# A nanobody against an ASCH domain

A leucine stands on a strand of the target, an ASCH domain-containing protein from the Terrabacteria group, with side chains from the nanobody gathered around it. To one side lies a loop bearing lysine and arginine, and nearby a helix presents a glutamate.

Target sequence: MVAINFKAQFADAVASGKKRQTIRKRSKKTPSPGQTLQLYTGQRTKSSRLLKEMTCLTVQDVVITDDSLIDELVLTLDGKRSLFTEARAIALADGFDSLASMRDFFKDLYGLPFEGVLIRW

Starting nanobody: QVQLQESGGGLVEAGGSLRLSCLGSGLISSIIIYGWFRQAPGKEREFVASIYTGNGSTNYADSVKGRFTISRDNAKNTVYLQMSSLKPEDTAVYYCAGFYLTGPAVWGQGTQVTVSS

Computed backbone of the complex, before any changes:
Amino acid sequence: MVAINFKAQFADAVASGKKRQTIRKRSKKTPSPGQTLQLYTGQRTKSSRLLKEMTCLTVQDVVITDDSLIDELVLTLDGKRSLFTEARAIALADGFDSLASMRDFFKDLYGLPFEGVLIRW
Amino acid sequence: QVQLQESGGGLVEAGGSLRLSCLGSGLISSIIIYGWFRQAPGKEREFVASIYTGNGSTNYADSVKGRFTISRDNAKNTVYLQMSSLKPEDTAVYYCAGFYLTGPAVWGQGTQVTVSS
């Protein structure tokens, strides 16, 4: 089993099944396809709550870049550049209002380019 | 509404090969991941393989990696599981599943695969 914590702002969407993916930095805790995911909010606090248990379906390498020449976020999955419509769908599925919202979130938190994994359940 | 129907199961000797098919009908364009799962008697259903509809990326359970291949034919609305180097421990009912961006998955009824030694 692999535990994944979510910020409070995403907890309801995870619990309801509206959010079925997350983008994370790769680490020794990165799940493998087929593993059970324990989806939490408030982990290691008094308000810790298990949101769902789900099977890991996919783990894809993701690169997020900011291409100022085309004024768009570029999202690459497993070394393949995603189309704009696919990238937008990924952003919405991850809980953002737009590609711009996702770009700003990752740029502010980690800086761009961001390299990590897209985990889906 | 979407329906998935598996076919291609049967009895096969160890070391043999078998190809499973999963035919989708209805509004299948909203499925973002197809998966194969299996359940042996007395065991919990376990993940076998998945394919992402966006770019065709595949994922496999460690127990089947290198022996099984998931693929998709959009023109036929069909997902395949090509199984080779079959072992008795691969004996199970195999289920096809379709996963959406949100909401519950859709499941087929299953097809039996029996691998004799």

Both the structures and the judgments of binding drawn from them are computed, not measured. Numbering runs sequentially along each chain and follows no antibody scheme. Each step alters the nanobody's parent sequence, the best design up to that point, which stays in place unless a replacement is said to be carried forward.

## CDR2 at the helix and strand

The first step combines G to E at position 54 with Y to W at position 100. Against the parent sequence, predicted binding is weaker. Binder G54 only grazes target E86, whereas the glutamate lies against it and brings like charges together. Repulsion is a plausible cause, though the step does not separate the two replacements. At position 100, either ring leaves the backbone hydrogen bond to target R20 intact.

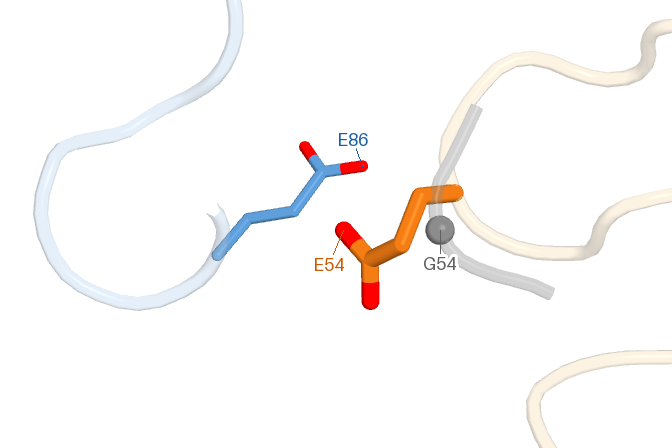
G to E at position 54 beside target E86, with the old side chain in gray, the new one in orange and target residues in blue. Throughout, dashed lines are the polar contacts of just the one model drawn; only those that persist from model to model count as bonds in the text.

With S to T at position 50, the complex is predicted to be tighter. The serine hydrogen-bonds to the backbone of target L57, and threonine keeps that bond while also resting against the leucine. Its extra methyl group probably adds nonpolar contact at no cost to the polar one. T50 is carried forward.

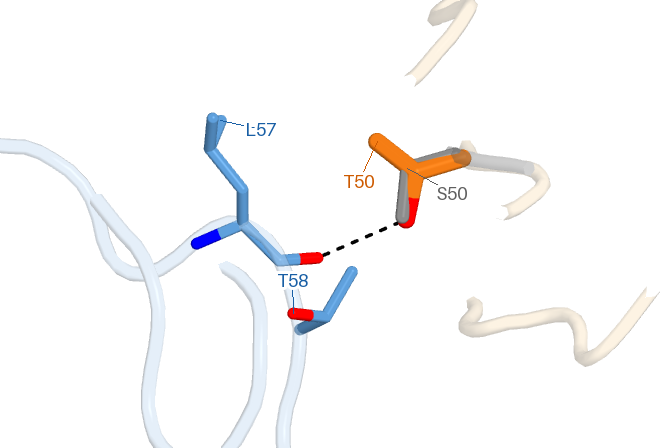
S to T at position 50, with target L57 and T58.

## CDR3 at the helix and basic loop

For L to M at position 101, the prediction is essentially no change in binding. Binder L101 meets target A93, and the longer, more flexible methionine also reaches target A89. These small helical side chains appear to offer too little surface for the added reach to matter.

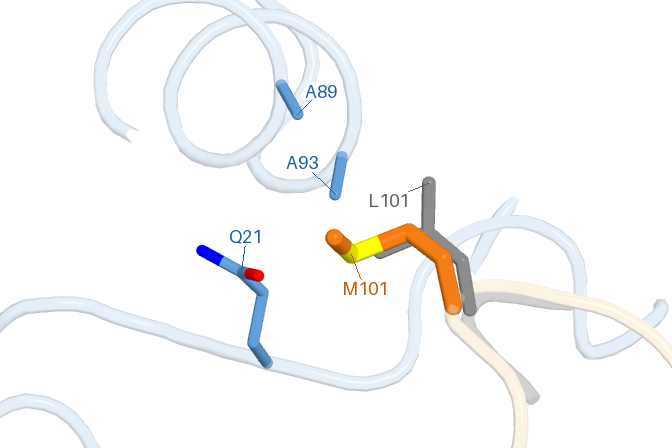
L to M at position 101, with target Q21, A89 and A93.

T to I at position 102 gives weaker predicted binding than the parent sequence. The threonine sits against target K18, which isoleucine scarcely reaches, and a distant hydrogen bond from the backbone of binder N55 to target K80 disappears. A larger group without a hydroxyl may fit this polar loop poorly.

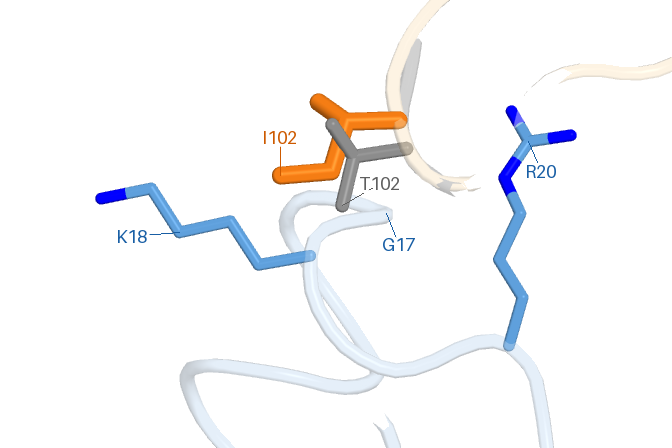
T to I at position 102, with target G17, K18 and R20.

## Around target L57

A binder bearing I to E at position 33 and F to Y at position 99 is expected to form a far looser complex. In the parent sequence, I33 lies against target L57, T58 and R120, and F99 also covers L57. The variant cannot be placed reliably, so its contacts are unknown. A charge and a hydroxyl could both be costly to bury beside a leucine, but neither can be singled out.

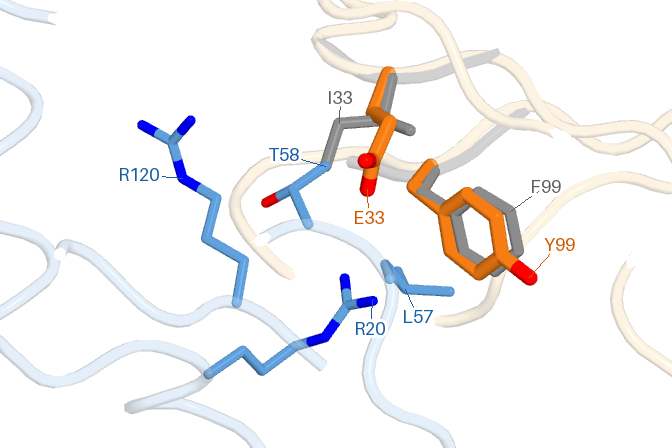
I to E at position 33 and F to Y at position 99, laid onto the parent's pose beside target R20, L57, T58 and R120.

F to L at position 99 brings a large decrease in predicted binding. Leucine still touches target L57, but its neighbors rearrange. Binder I33 leaves L57, T50 loses its hydrogen bond there, and F47 leaves target G34. New contacts, from binder F37, T50 and N55 to target L57, T58 and K80 respectively, do not compensate. The broad phenyl ring seems to hold this cluster in register, so hydrophobicity alone is not enough.

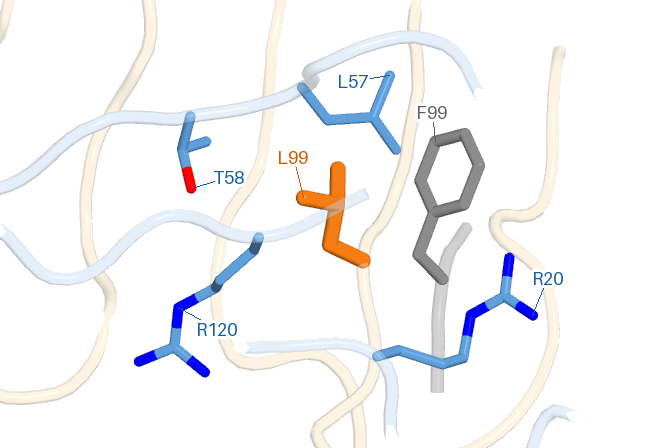
F to L at position 99, with target R20, L57, T58 and R120.

T to R at position 50 together with G to V at position 54 is predicted to be far weaker than the parent sequence. No dependable pose emerges. Binder T50 had fitted against target L57 and bonded to its backbone, while G54 had skimmed target E86. Arginine may be too long for the former site, and valine may restrict the turn at the latter. Their effects cannot be told apart.

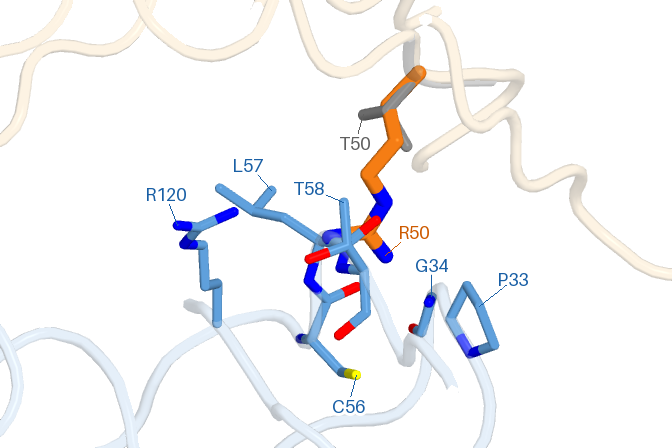
T to R at position 50, laid onto the parent's pose near target P33, G34, L57 and T58.

## Beside target K18, R20 and P33

With T to L at position 102, the modelled complex is looser. Leucine retains the threonine's contact with target K18, so the contacts do not explain the decline. Since isoleucine also fares poorly, the position probably prefers a small polar side chain to a larger hydrocarbon.

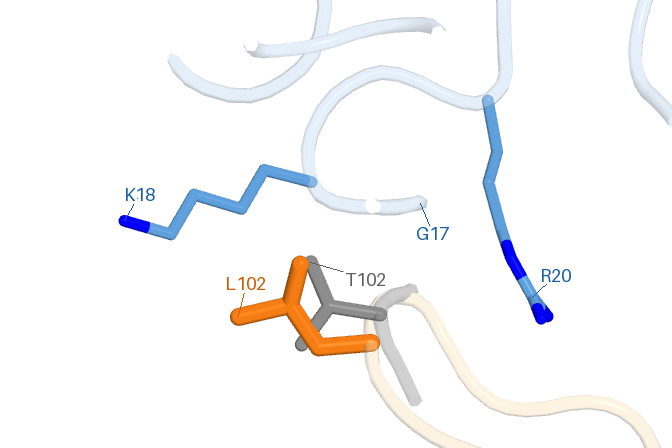
T to L at position 102, with target G17, K18 and R20.

For N to M at position 59, predicted binding falls sharply. Binder N59 rests on target P33 and T58, while the methionine variant has no trustworthy placement. Target backbone is within reach here, and a long nonpolar chain may be a poor substitute for a compact group able to hydrogen-bond.

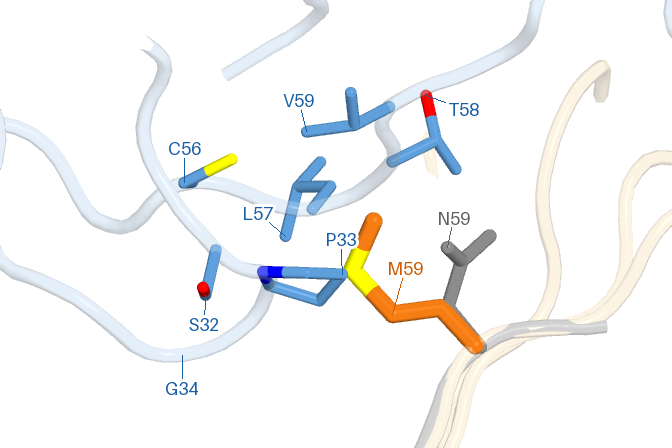
N to M at position 59, laid onto the parent's pose near target P33, G34, T58 and V59.

A to D at position 105 makes predicted binding stronger than that of the parent sequence. The alanine has no consistent partner, but aspartate forms a salt bridge with target R20. A carboxylate matches the arginine in both charge and hydrogen-bonding geometry, which likely accounts for the gain. D105 is carried forward.

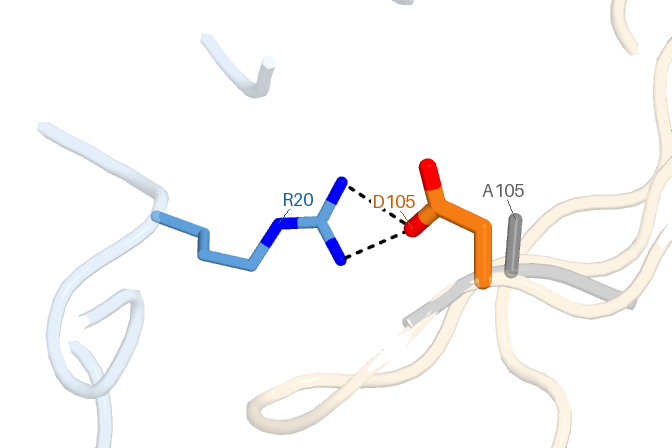
A to D at position 105, with target R20.

The complex with T to S at position 102 and D to T at position 105 is predicted to be much looser. Binder T102, which in this parent also hydrogen-bonds to the backbone of target G17, gives way to a serine that keeps only the contact with target K18. Neutral T105 merely brushes target R20, and the salt bridge is gone. Both changes loosen the hold on the same loop, and either may contribute.

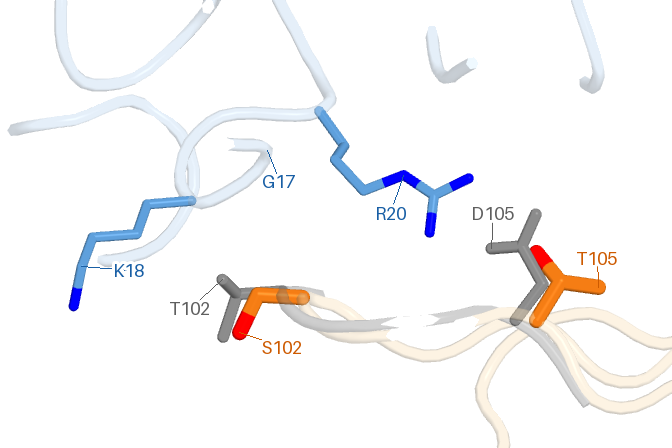
T to S at position 102 and D to T at position 105, with target G17, K18 and R20.

## The D78 loop and the adjoining helix

N to I at position 55 leads to a decrease in predicted binding. The asparagine hydrogen-bonds to the backbone of target L77, and its own backbone bonds to target K80. Isoleucine touches both residues but makes neither bond. Although binder S57 gains contact and a hydrogen bond with target Q60, the result suggests that this loop needs a polar partner.

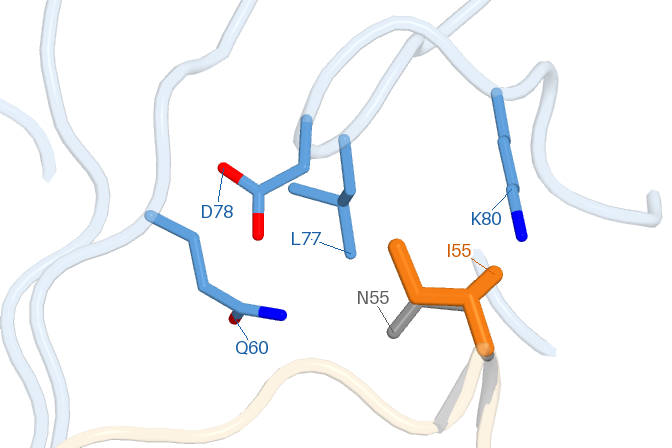
N to I at position 55, with target Q60, L77, D78 and K80.

Y to R at position 52 with S to Y at position 57 is computed to bind far more weakly than the parent sequence. Binder Y52 spans target Q60, L77, E86 and R120 and hydrogen-bonds to E86, while binder S57 bonds to target D78. The variant finds no convincing position on the target. Losing the ring, placing a positive charge near target R120 and adding bulk at position 57 are all possible causes.

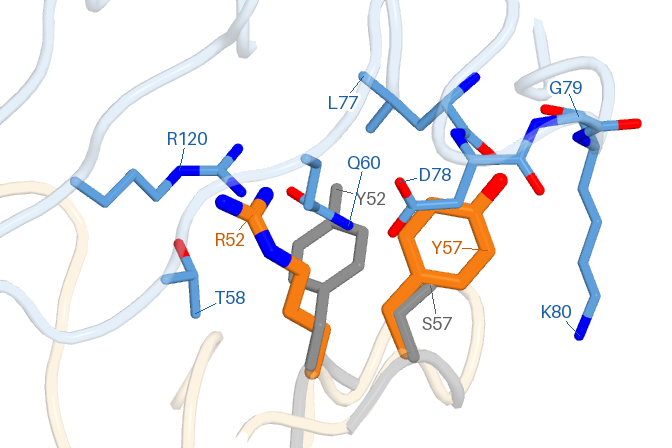
Y to R at position 52 and S to Y at position 57, laid onto the parent's pose near target Q60, L77, D78 and R120.

With L to K at position 101, the complex is likely to be far looser. The contact with target A93 gives way to a hydrogen bond from the lysine's backbone to target R103, outside the original site. Binder I32, Y52 and G103 lose contacts with target R120, Q60 and R20, respectively. The nanobody appears to shift, perhaps because a positive charge is unwelcome near target K18, R20 and R120.

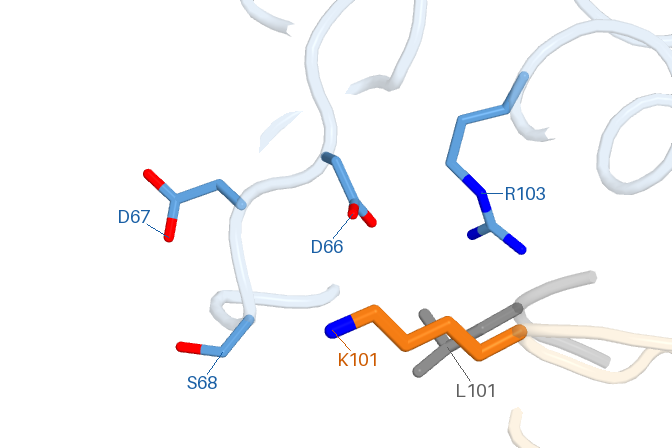
L to K at position 101, with the parent binder laid onto the new pose near target D66, D67, S68 and R103.

For S to R at position 57 together with N to H at position 59, predicted binding increases. Where the serine offers target D78 a hydrogen bond, arginine lies against it and forms a salt bridge. Histidine keeps the asparagine's contacts with target P33 and T58, reaches target V59 and bonds to its backbone. Binder N55 meanwhile trades its bond to target K80 for one to D78. Charge pairing and a compact polar ring both suit these surroundings, so the credit belongs to the pair. R57 and H59 are carried forward.

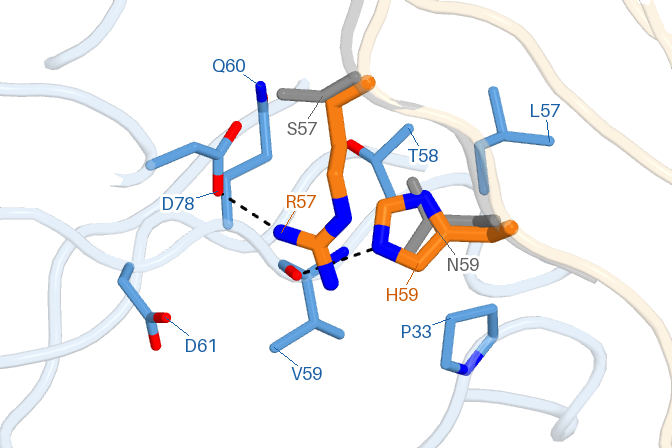
S to R at position 57 and N to H at position 59, with target P33, T58, V59 and D78.

## CDR3 and CDR1 around target R20 and R120

Y to W at position 100, now made alone, is equivalent to the parent sequence in predicted binding. Either residue only skims target R20. Binder F47 loses contact with target T55 and T102 its bond to target G17, at no evident cost. This tolerance points toward E54 as the liability in the first step, although the parent has since changed.

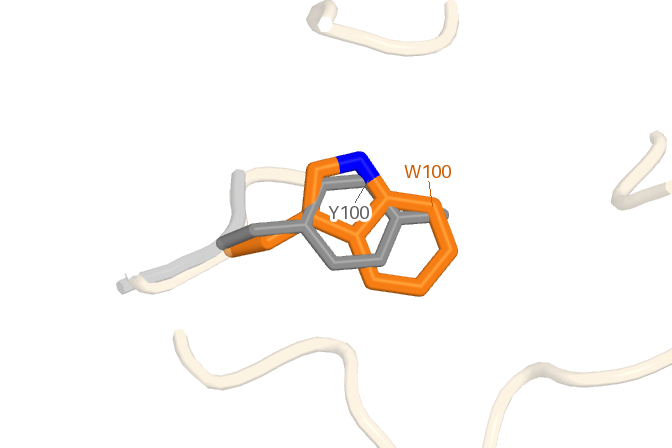
Y to W at position 100, with no target residue close enough to be drawn.

The complex bearing L to Q at position 101 is likely no different in strength. In this parent, the leucine only brushes target K18, R20, Q21, A89, A93 and R120. Glutamine settles against A93, while binder F47 leaves target T55. Because methionine and glutamine are both tolerated, the trouble with lysine is more probably its charge than its length or polarity.

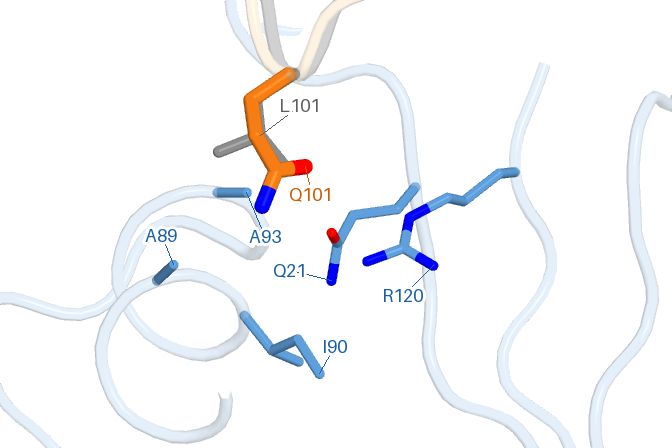
L to Q at position 101, with target Q21, A89, I90, A93 and R120.

Y to Q at position 52 produces a large drop in predicted binding. The tyrosine covers target Q60, L77 and E86 and hydrogen-bonds to E86. Glutamine instead meets target T58 and bonds to Q60, leaving L77 and E86 behind. Binder T50 loses its packing on target L57 and H59 its bond to target V59, although L101 gains target A89. The rigid ring and its hydroxyl apparently bridge strand and helix in a way that a flexible amide cannot.

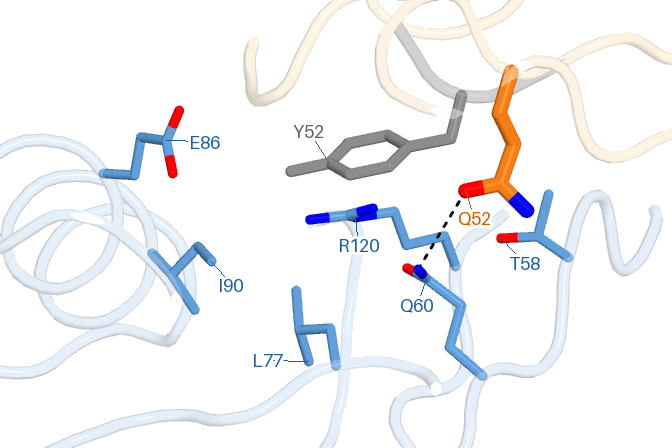
Y to Q at position 52, with target T58, Q60, L77 and E86.

I to L at position 32 leaves predicted binding about level with the parent sequence. Both isomers rest against target R120, and the loss of contact between binder F47 and target T55 again has no apparent effect. The branching of this side chain seems to matter little.

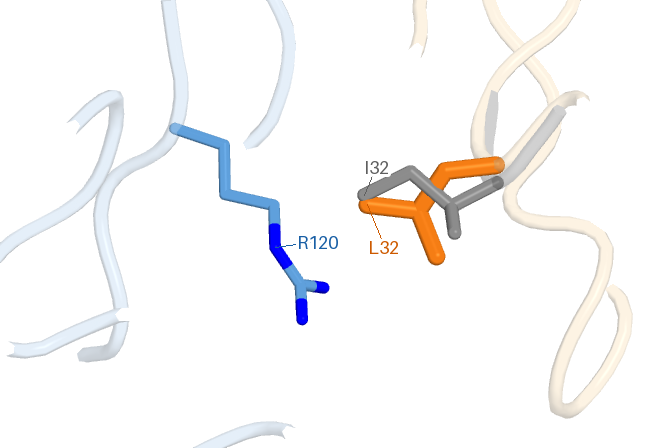
I to L at position 32, with target R120.

## The interface as a whole

The best design carries S to T at position 50, S to R at position 57, N to H at position 59 and A to D at position 105. It is predicted to bind far better than the starting nanobody, and its interface is modelled with confidence.

Final nanobody: QVQLQESGGGLVEAGGSLRLSCLGSGLISSIIIYGWFRQAPGKEREFVATIYTGNGRTHYADSVKGRFTISRDNAKNTVYLQMSSLKPEDTAVYYCAGFYLTGPDVWGQGTQVTVSS

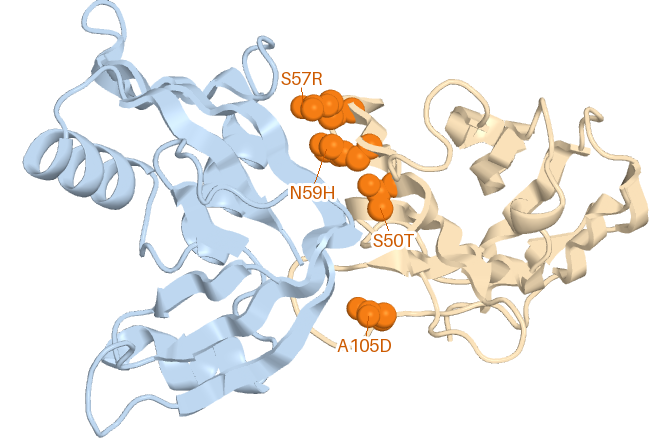
The final complex, with the target in pale blue, the binder in pale orange and side chains that differ from the start as orange spheres.

The predictions favor a closely fitted center around target L57, with a phenyl ring at binder position 99, a threonine at 50 that both packs and hydrogen-bonds, and nonpolar I33 alongside. They also favor tyrosine at 52 to reach target L77 and E86.

Around that center, they favor matched polar groups: aspartate at binder position 105 for target R20, arginine at 57 for target D78 in combination with histidine at 59 for the V59 backbone, asparagine at 55 and threonine at 102. Positions 32, 100 and 101 tolerate the uncharged alternatives tried, without gain.

The changes to avoid, on these predictions, are loss of the ring at 52 or 99, aliphatic or methionine side chains in place of the polar ones at 55, 59 and 102, and lysine at 101. With less certainty, since each comes from a paired replacement, the same holds for an acid at 33 or 54 and arginine at 50.